Side-chain recognition in a minibinder for UPF0291 protein PEPE_0871

The starting design is a 93-residue minibinder that lies against its target, UPF0291 protein PEPE_0871 from Lactobacillaceae, with one strand and two helices. The structures and mutational effects described here all come from computation, not experiment.

Target sequence: MADQEMQKLIKRINELAKKAKEEGLSDLEIIERKDLRQKYLKKFRESFRSQVEMMQIFDKEGKEVTPEKVKEVQRKKGLRDD

Starting binder: GIEIKEYTVKLGDKDGILIFYATVVVDYDKGIYTIKIRDEDGDVMELTVDMTDSTEEIEKKLFKALLKMPNSKHSLNFAKAAMLTIMALKEQQ

Here is the predicted structure of the unmutated complex.
Amino acid sequence: MADQEMQKLIKRINELAKKAKEEGLSDLEIIERKDLRQKYLKKFRESFRSQVEMMQIFDKEGKEVTPEKVKEVQRKKGLRDD
Amino acid sequence: GIEIKEYTVKLGDKDGILIFYATVVVDYDKGIYTIKIRDEDGDVMELTVDMTDSTEEIEKKLFKALLKMPNSKHSLNFAKAAMLTIMALKEQQ
Repeated sequence: MADQEMQKLIKRINELAKKAKEEGLSDLEIIERKDLRQKYLKKFRESFRSQVEMMQIFDKEGKEVTPEKVKEVQRKKGLRDD
Repeated sequence: GIEIKEYTVKLGDKDGILIFYATVVVDYDKGIYTIKIRDEDGDVMELTVDMTDSTEEIEKKLFKALLKMPNSKHSLNFAKAAMLTIMALKEQQ
């Protein structure tokens, strides 16, 4: 469900981007594009936050370089103790 | 100067771990990161961010980069991997 909603949102944003380039947008379409972009950013932030507890990043040598803010969330949830 | 950094990003979910490989060109003279995120299928998302970009500016650049990807890759995973990489870069700098 969430993936389908995201795909629909991106599809509409791309339609408006094409129309803006080829014809220009009406005032209502300019408002719609702004609202859809903000809805996308909100969904990205929610998705990032909800997955932060399962995120890791490692350098070339295999050393974990996961950001401290991410580690703090993981510690609060009992997912790491270091 | 120019520095090249490489990372492996792991994003977990209920079905397992998604792995992405990040290659970053750090241009200290221009103050930019040029970032390529590659998934296990070989698809690549590429973006350039300024070292001074705010979180909001980075989010907008990630959105623009995601729009260039094929529709089958429009899940947020590339953008999440890139954001994690940028956060790690900023902590190391």

The binder's first strand pairs with the target backbone from Met54 to Lys60. Its first helix crosses a helical surface bearing target Ile13, Arg37, Tyr40, Phe44 and Arg45. Its second helix runs past target Phe44, Phe48 and Gln51 to Pro67 and Glu68. Each variant is built on and compared with the current lead, initially this design.

1. F63L+L66H improves predicted binding. In the first helix, Leu63 keeps the phenylalanine's contacts with target Arg37 and Tyr40 but gives up Ile13. Where binder Leu66 met only target Tyr40, histidine hydrogen-bonds to that tyrosine and also reaches Met6 and Ile10. Binder Leu62 and Leu67 now engage target Phe44 and Asn14, respectively. The helix appears better seated, although the credit cannot be divided between the mutations. Both are carried forward.

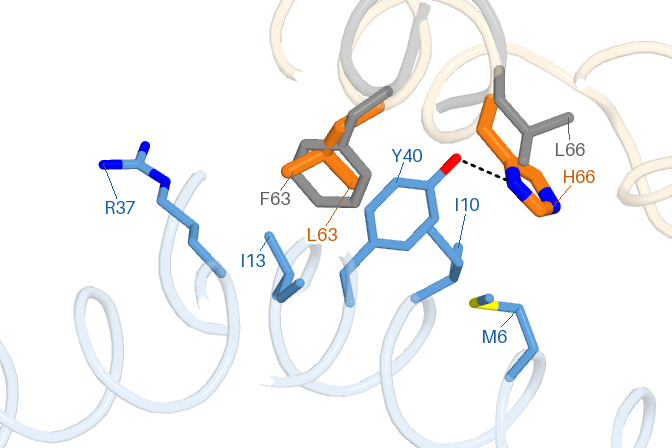
F63L+L66H, with old side chains in gray, new ones in orange, and target Met6, Ile10, Ile13, Arg37 and Tyr40 in blue. Each close-up shows one of several predicted models, with close polar atoms joined by dashes; the description keeps to bonds found in a majority of the models.

2. A79M+E91K gives a poorer predicted binder. In the second helix, methionine adds target Tyr40 to the alanine's contact with Phe44. Binder Glu91 lay against target Pro67 and Glu68 and hydrogen-bonded to the latter's backbone, whereas lysine only grazes Glu68. Lysine cannot replace a carboxylate as a hydrogen-bond acceptor, which may contribute.

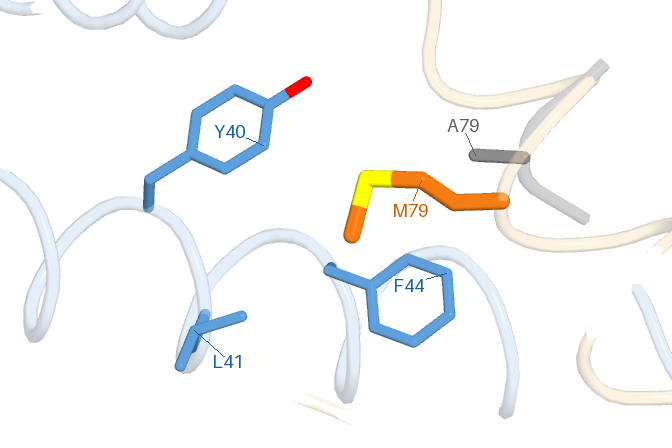
A79M beside target Tyr40, Leu41 and Phe44.

3. With T8M+L67N, predicted binding is weaker. Met8 preserves the strand's backbone pairing with target Phe58 and adds packing against it. In the first helix, Leu67 spanned target Ile10, Ile13 and Asn14, but asparagine meets only Asn14 and lacks the backbone hydrogen bond to it. A polar amide is probably a poor cover for the isoleucines.

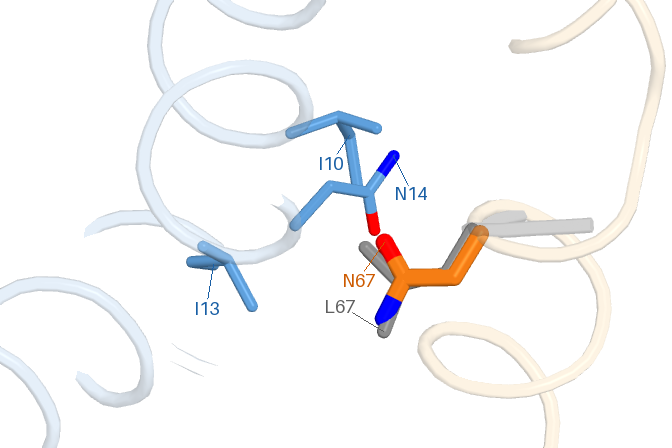
L67N with target Ile10, Ile13 and Asn14.

4. L62V reduces predicted binding. Leucine reaches from the first helix to target Phe44, while valine finds no lasting partner, and binder Glu59 also leaves that ring. Valine seems too short for the gap, and its branching near the backbone is less suited to a helix.

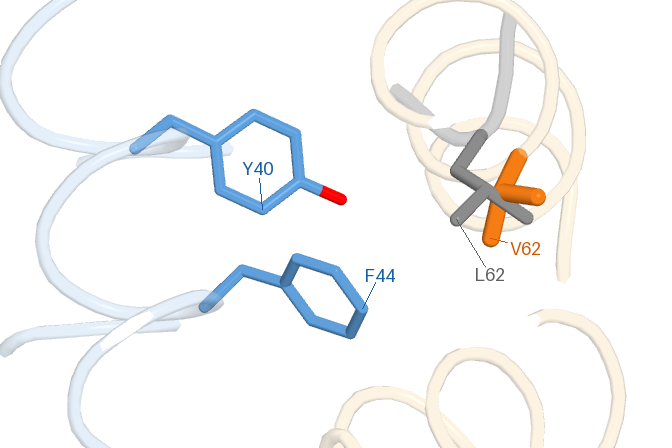
L62V near target Tyr40 and Phe44.

5. The K10L+L62I variant is less likely to bind, by the model. On the strand, Leu10 retains the lysine's backbone pairing with target Gln56 and its contact with Phe58. Binder Ile62 loses target Phe44 and merely brushes Tyr40. Together with the valine result, this suggests that leucine's shape matters here, though K10L may share the cost.

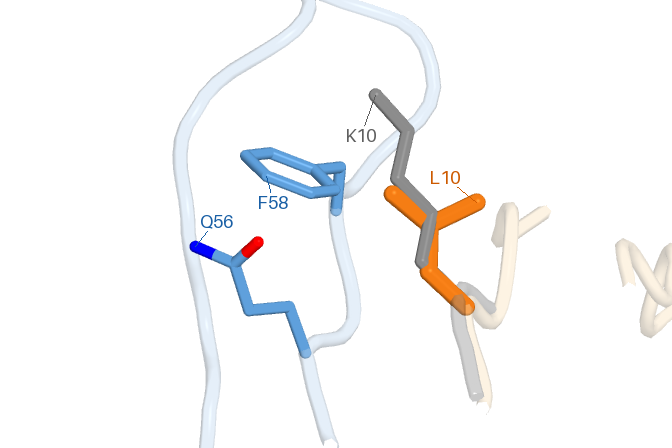
K10L alongside target Gln56 and Phe58.

6. Predicted binding is reduced by E59W+A79M. Tryptophan in the first helix touches target Leu41 as well as Phe44 and Arg45, but forfeits the glutamate's salt bridge to Arg45, which binder Glu56 takes up. Binder Met79 again reaches target Tyr40, while binder Leu62 loses target Phe44. The larger side chains may disturb the fit around that ring.

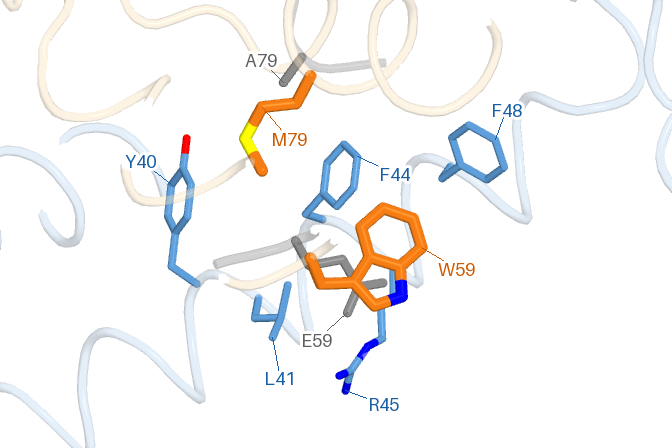
E59W+A79M among target Tyr40, Leu41, Phe44, Arg45 and Phe48.

7. K10Q+L63P makes predicted binding weaker. Gln10 keeps the strand's contacts. Binder Pro63 trades target Arg37 for Ile13 and a backbone hydrogen bond to Asn14, and binder Leu67 comes away from target Ile10 and Ile13. Proline lacks the amide hydrogen that a helix relies on, so distortion of the first helix is a plausible cause.

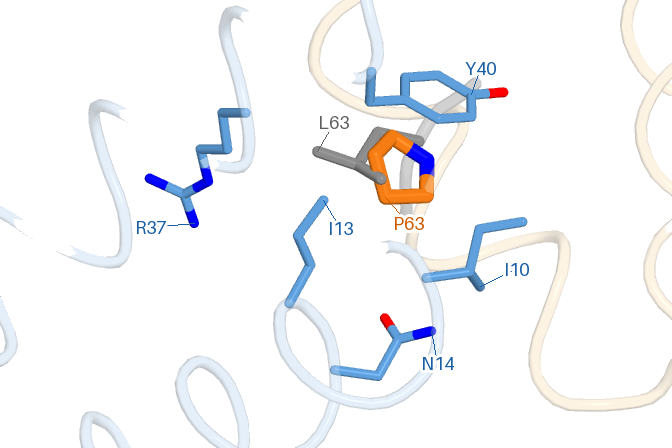
L63P with target Ile10, Ile13, Asn14, Arg37 and Tyr40.

8. T85W is a poorer predicted binder. Like the threonine, this second-helix tryptophan touches only target Ile57, so its bulk finds no new partner. Binder Tyr7 meanwhile loses target Phe58, suggesting that the indole crowds the neighboring strand.

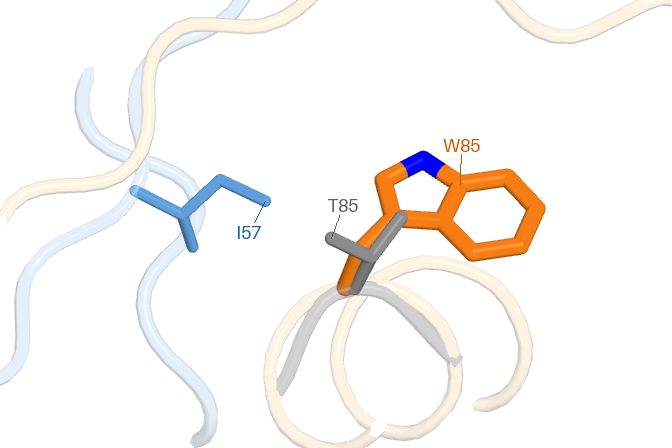
T85W next to target Ile57.

9. L11W+E56D leaves predicted binding essentially unchanged. Binder Leu11 touched target Met55; tryptophan adds Met54 and a hydrogen bond to Gln51. In the first helix, Asp56 forms a salt bridge with target Arg45, which the glutamate scarcely met. However, binder Gly12 loses its backbone hydrogen bonds to target Gln51 and Met54, so gains and losses may cancel. Binder His66 also loses target Met6, as in variants 2 to 8, making that loss a doubtful explanation for their outcomes. Neither mutation is kept.

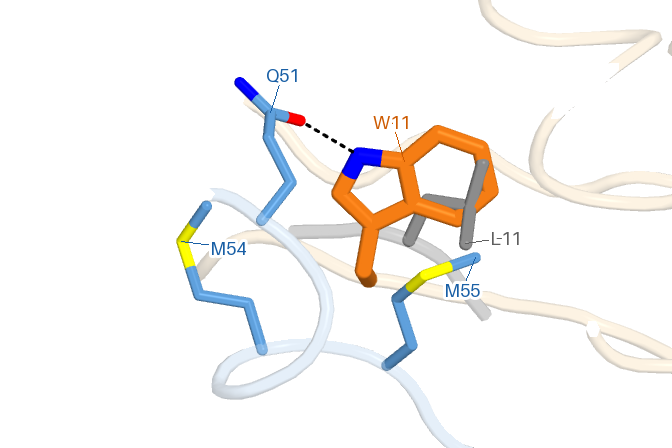
L11W beside target Gln51, Met54 and Met55.

10. With K60E+K64E, predicted binding is stronger. Binder Lys60 only skimmed target Leu41, and binder Lys64 had no stable partner. The glutamates, a turn apart on the first helix, each form a salt bridge with target Arg37. Replacing like charges with opposite ones near this arginine probably explains the gain, though neither mutation is tested alone. Both enter the current lead.

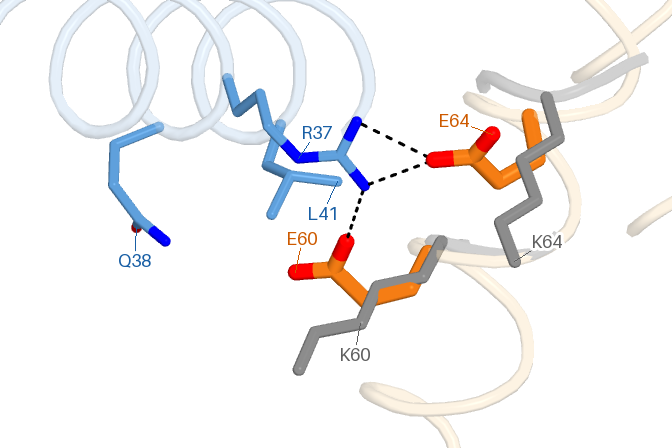
K60E+K64E with target Arg37, Gln38 and Leu41.

11. N77Q yields a better predicted binder. Asparagine in the second helix hardly reaches target Gln51, whereas glutamine hydrogen-bonds to it. The extra methylene apparently brings the amide within range, outweighing a lost contact between binder Leu76 and target Tyr40. This variant becomes the current lead.

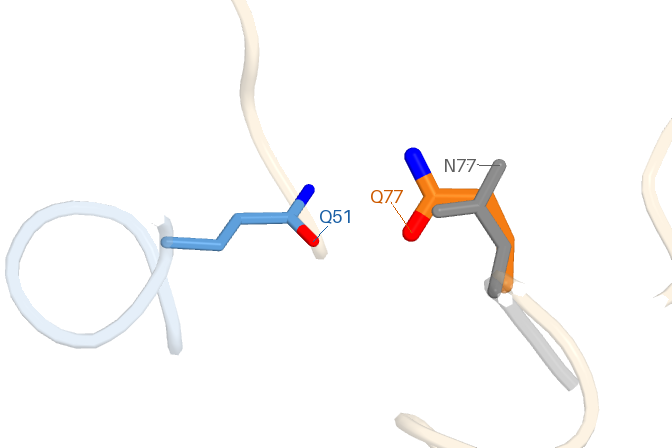
N77Q and target Gln51.

12. L11V+K80T reduces predicted binding. On the strand, the shorter Val11 loses target Met55, and binder Gly12 loses its bond to target Gln51. In the second helix, Lys80 lay along target Phe44, Phe48 and Met55 while hydrogen-bonding to Ser47 and Gln51; threonine retains only Phe48. Lysine's long hydrocarbon stem and polar tip seem well matched to this mixed site, although either shortening could be costly.

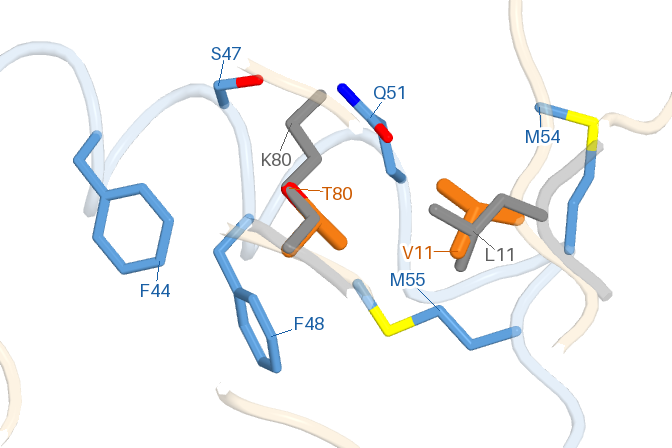
L11V+K80T among target Phe44, Ser47, Phe48, Gln51, Met54 and Met55.

13. Predicted binding is about the same with E56N+L67V. Binder Asn56 turns a marginal contact with target Arg45 into a hydrogen bond. Binder Val67 gives up target Ile10 but holds Ile13 and Asn14, preserving some of the nonpolar contact that asparagine lost in variant 3. These small changes may offset each other, and the current lead stays.

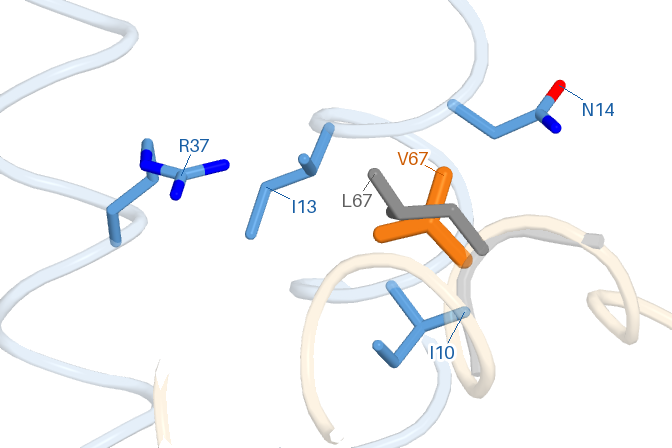
L67V near target Ile10, Ile13, Asn14 and Arg37.

14. L11I+E91K is a far poorer predicted binder. Binder Ile11 still touches target Met55, but binder Gly12 and Lys80 lose their hydrogen bonds to target Gln51, and that lysine now pairs with target Glu53. Binder Lys91 loses the glutamate's hold on target Pro67 and Glu68. Both variants containing E91K lose this attachment, which suggests that it matters, though the mutation is never isolated.

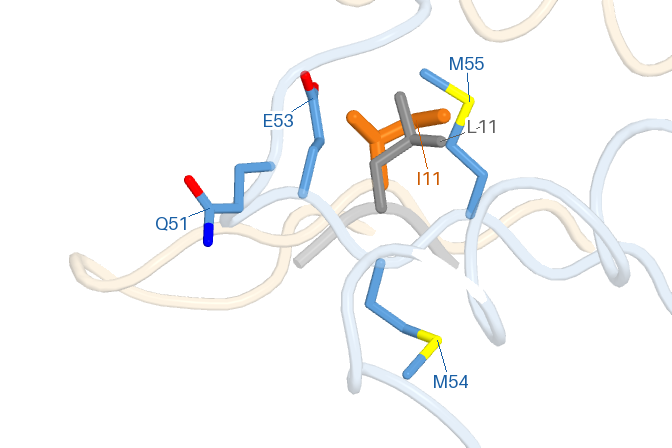
L11I with target Gln51, Glu53, Met54 and Met55.

15. For K10L+H66L, predicted binding is weaker. Leu10 again preserves the strand's contacts. Binder Leu66 touches only target Ile10, abandoning the histidine's contacts with Met6 and Tyr40, including the hydrogen bond. Binder Leu62 and Leu67 also lose contacts, consistent with histidine helping to position the first helix.

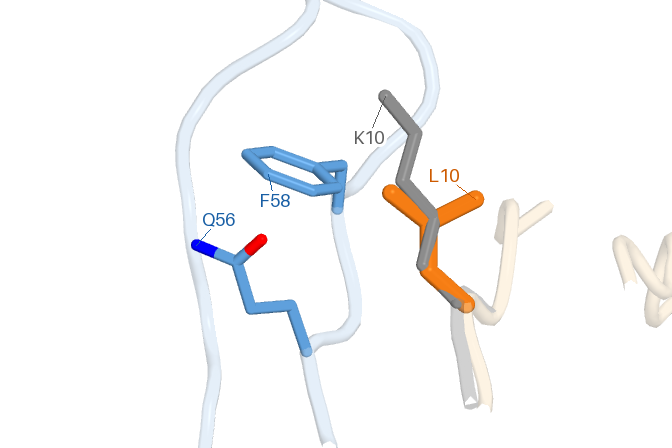
K10L beside target Gln56 and Phe58.

16. H66Y makes the design less likely to bind, by the model. Tyrosine keeps target Ile10 but neither Met6 nor Tyr40, and the backbone of binder Leu67 loses its bond to target Asn14. This single mutation suggests that a ring with a polar group is not enough: the site appears to suit the size and hydrogen-bonding geometry of imidazole.

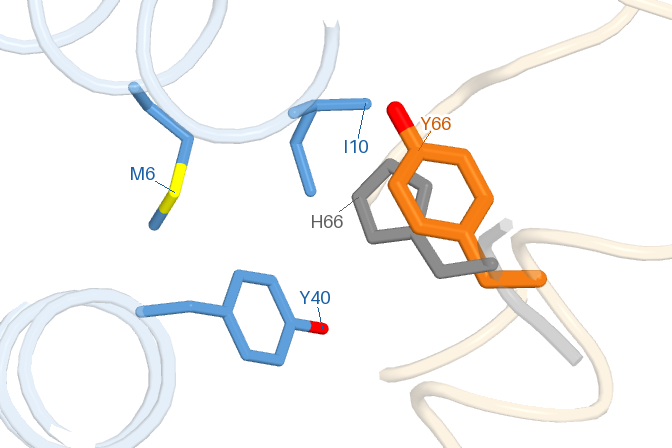
H66Y with target Met6, Ile10 and Tyr40.

17. E6D+L76K reduces predicted binding. Asp6 maintains the strand's backbone bond to target Lys60. In the second helix, Lys76 keeps target Met6 and gains Ser47 and a salt bridge to Asp3, but loses the leucine's contact with Phe44. An ion pair near the target's terminus may not repay the loss of nonpolar packing.

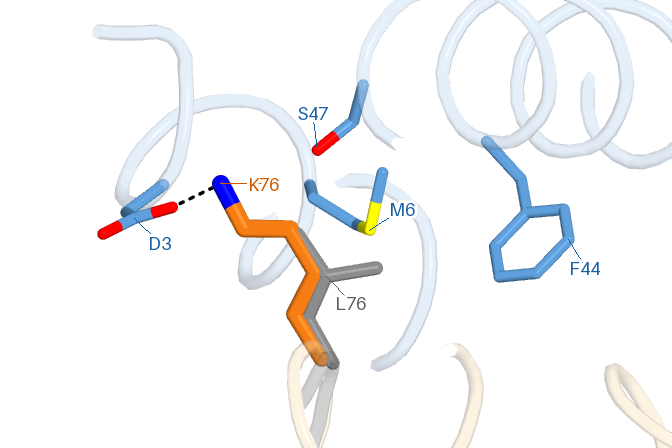
L76K among target Asp3, Met6, Phe44 and Ser47.

18. The L63Q+A79L variant shows weaker predicted binding. Binder Gln63 keeps the leucine's partners and adds hydrogen bonding to target Arg37, but binder Glu60 loses its salt bridge to that arginine. Binder Leu79, like alanine, touches only target Phe44. Competition for the arginine or unhelpful bulk at binder position 79 could be responsible.

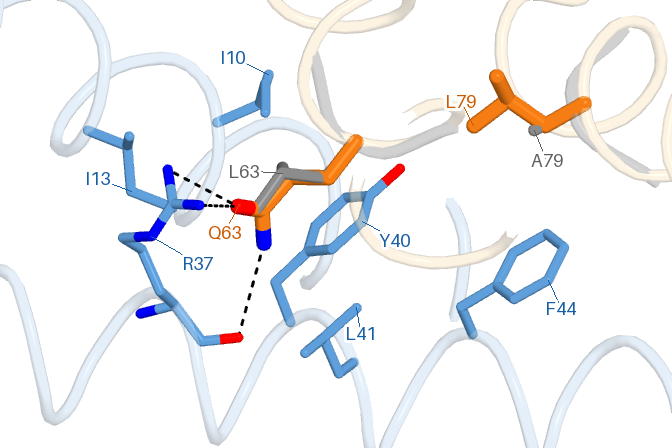
L63Q+A79L with target Ile10, Ile13, Arg37, Tyr40, Leu41 and Phe44.

19. With V9K+E59W, predicted binding is greatly reduced. Lys9 on the strand still meets target Ile57, but brings a charge to a nonpolar site. Binder Trp59 gains target Phe48 at the expense of the Arg45 salt bridge. Binder Met83 and Leu67 also part from target Phe44 and Asn14, respectively. Misplaced charge and disturbed packing may both contribute.

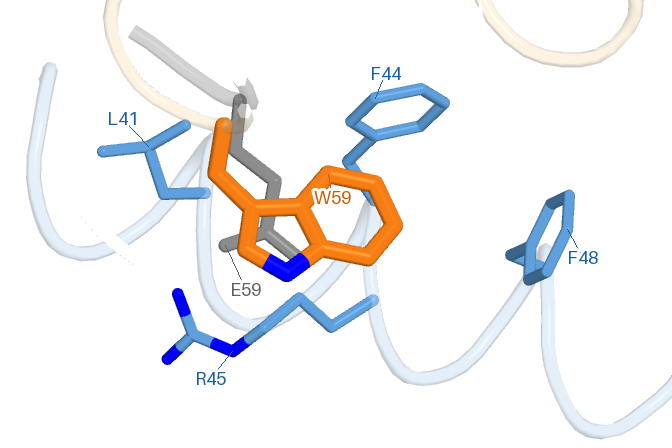
E59W near target Leu41, Phe44, Arg45 and Phe48.

The best design of the series is variant 11, which carries K60E+F63L+K64E+L66H+N77Q. Its predicted binding is far stronger than that of the starting design, and its interface is modelled with confidence.

Final binder: GIEIKEYTVKLGDKDGILIFYATVVVDYDKGIYTIKIRDEDGDVMELTVDMTDSTEEIEEKLLEAHLKMPNSKHSLQFAKAAMLTIMALKEQQ

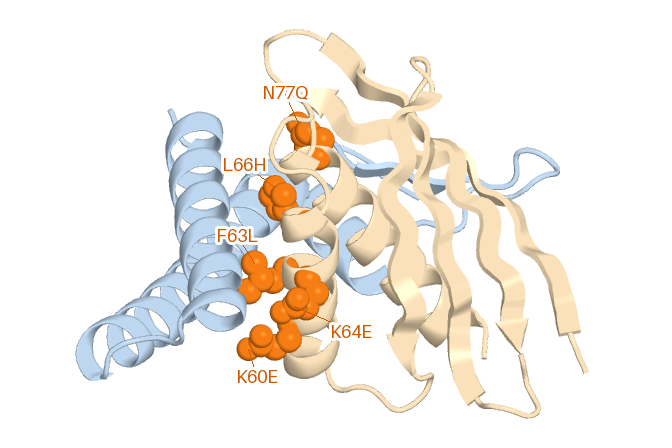
The final complex, with the target in pale blue, the binder in pale orange and side chains that differ from the start as orange spheres.

For this target, the predictions favor a binder strand, residues 6 to 12, that pairs through its backbone and presents nonpolar Val9 and Leu11 to target Ile57 and Met55. On the first helix they favor glutamate at 59 facing target Arg45, glutamates at 60 and 64 facing target Arg37, leucines at 62 and 63, an aliphatic residue at 67, and histidine at 66 bonded to target Tyr40. On the second helix they favor Leu76 and a small Ala79 against target Phe44, Gln77 and Lys80 reaching target Gln51, and Glu91 at the backbone of target Glu68. Binder Met83, Leu84, Met87 and Ala88 supply further nonpolar contact but are not varied.

The predictions disfavor β-branched residues at binder position 62, tyrosine at 66 and tryptophan at 85. Less directly, since the evidence comes from paired mutations, they argue against proline in the first helix, added bulk at 59 or 79, a short residue at 80, and lysine at 9, 76 or 91. Overall, they favor new polar contacts that leave the existing salt bridges, the strand pairing and the packing around target Phe44 in place.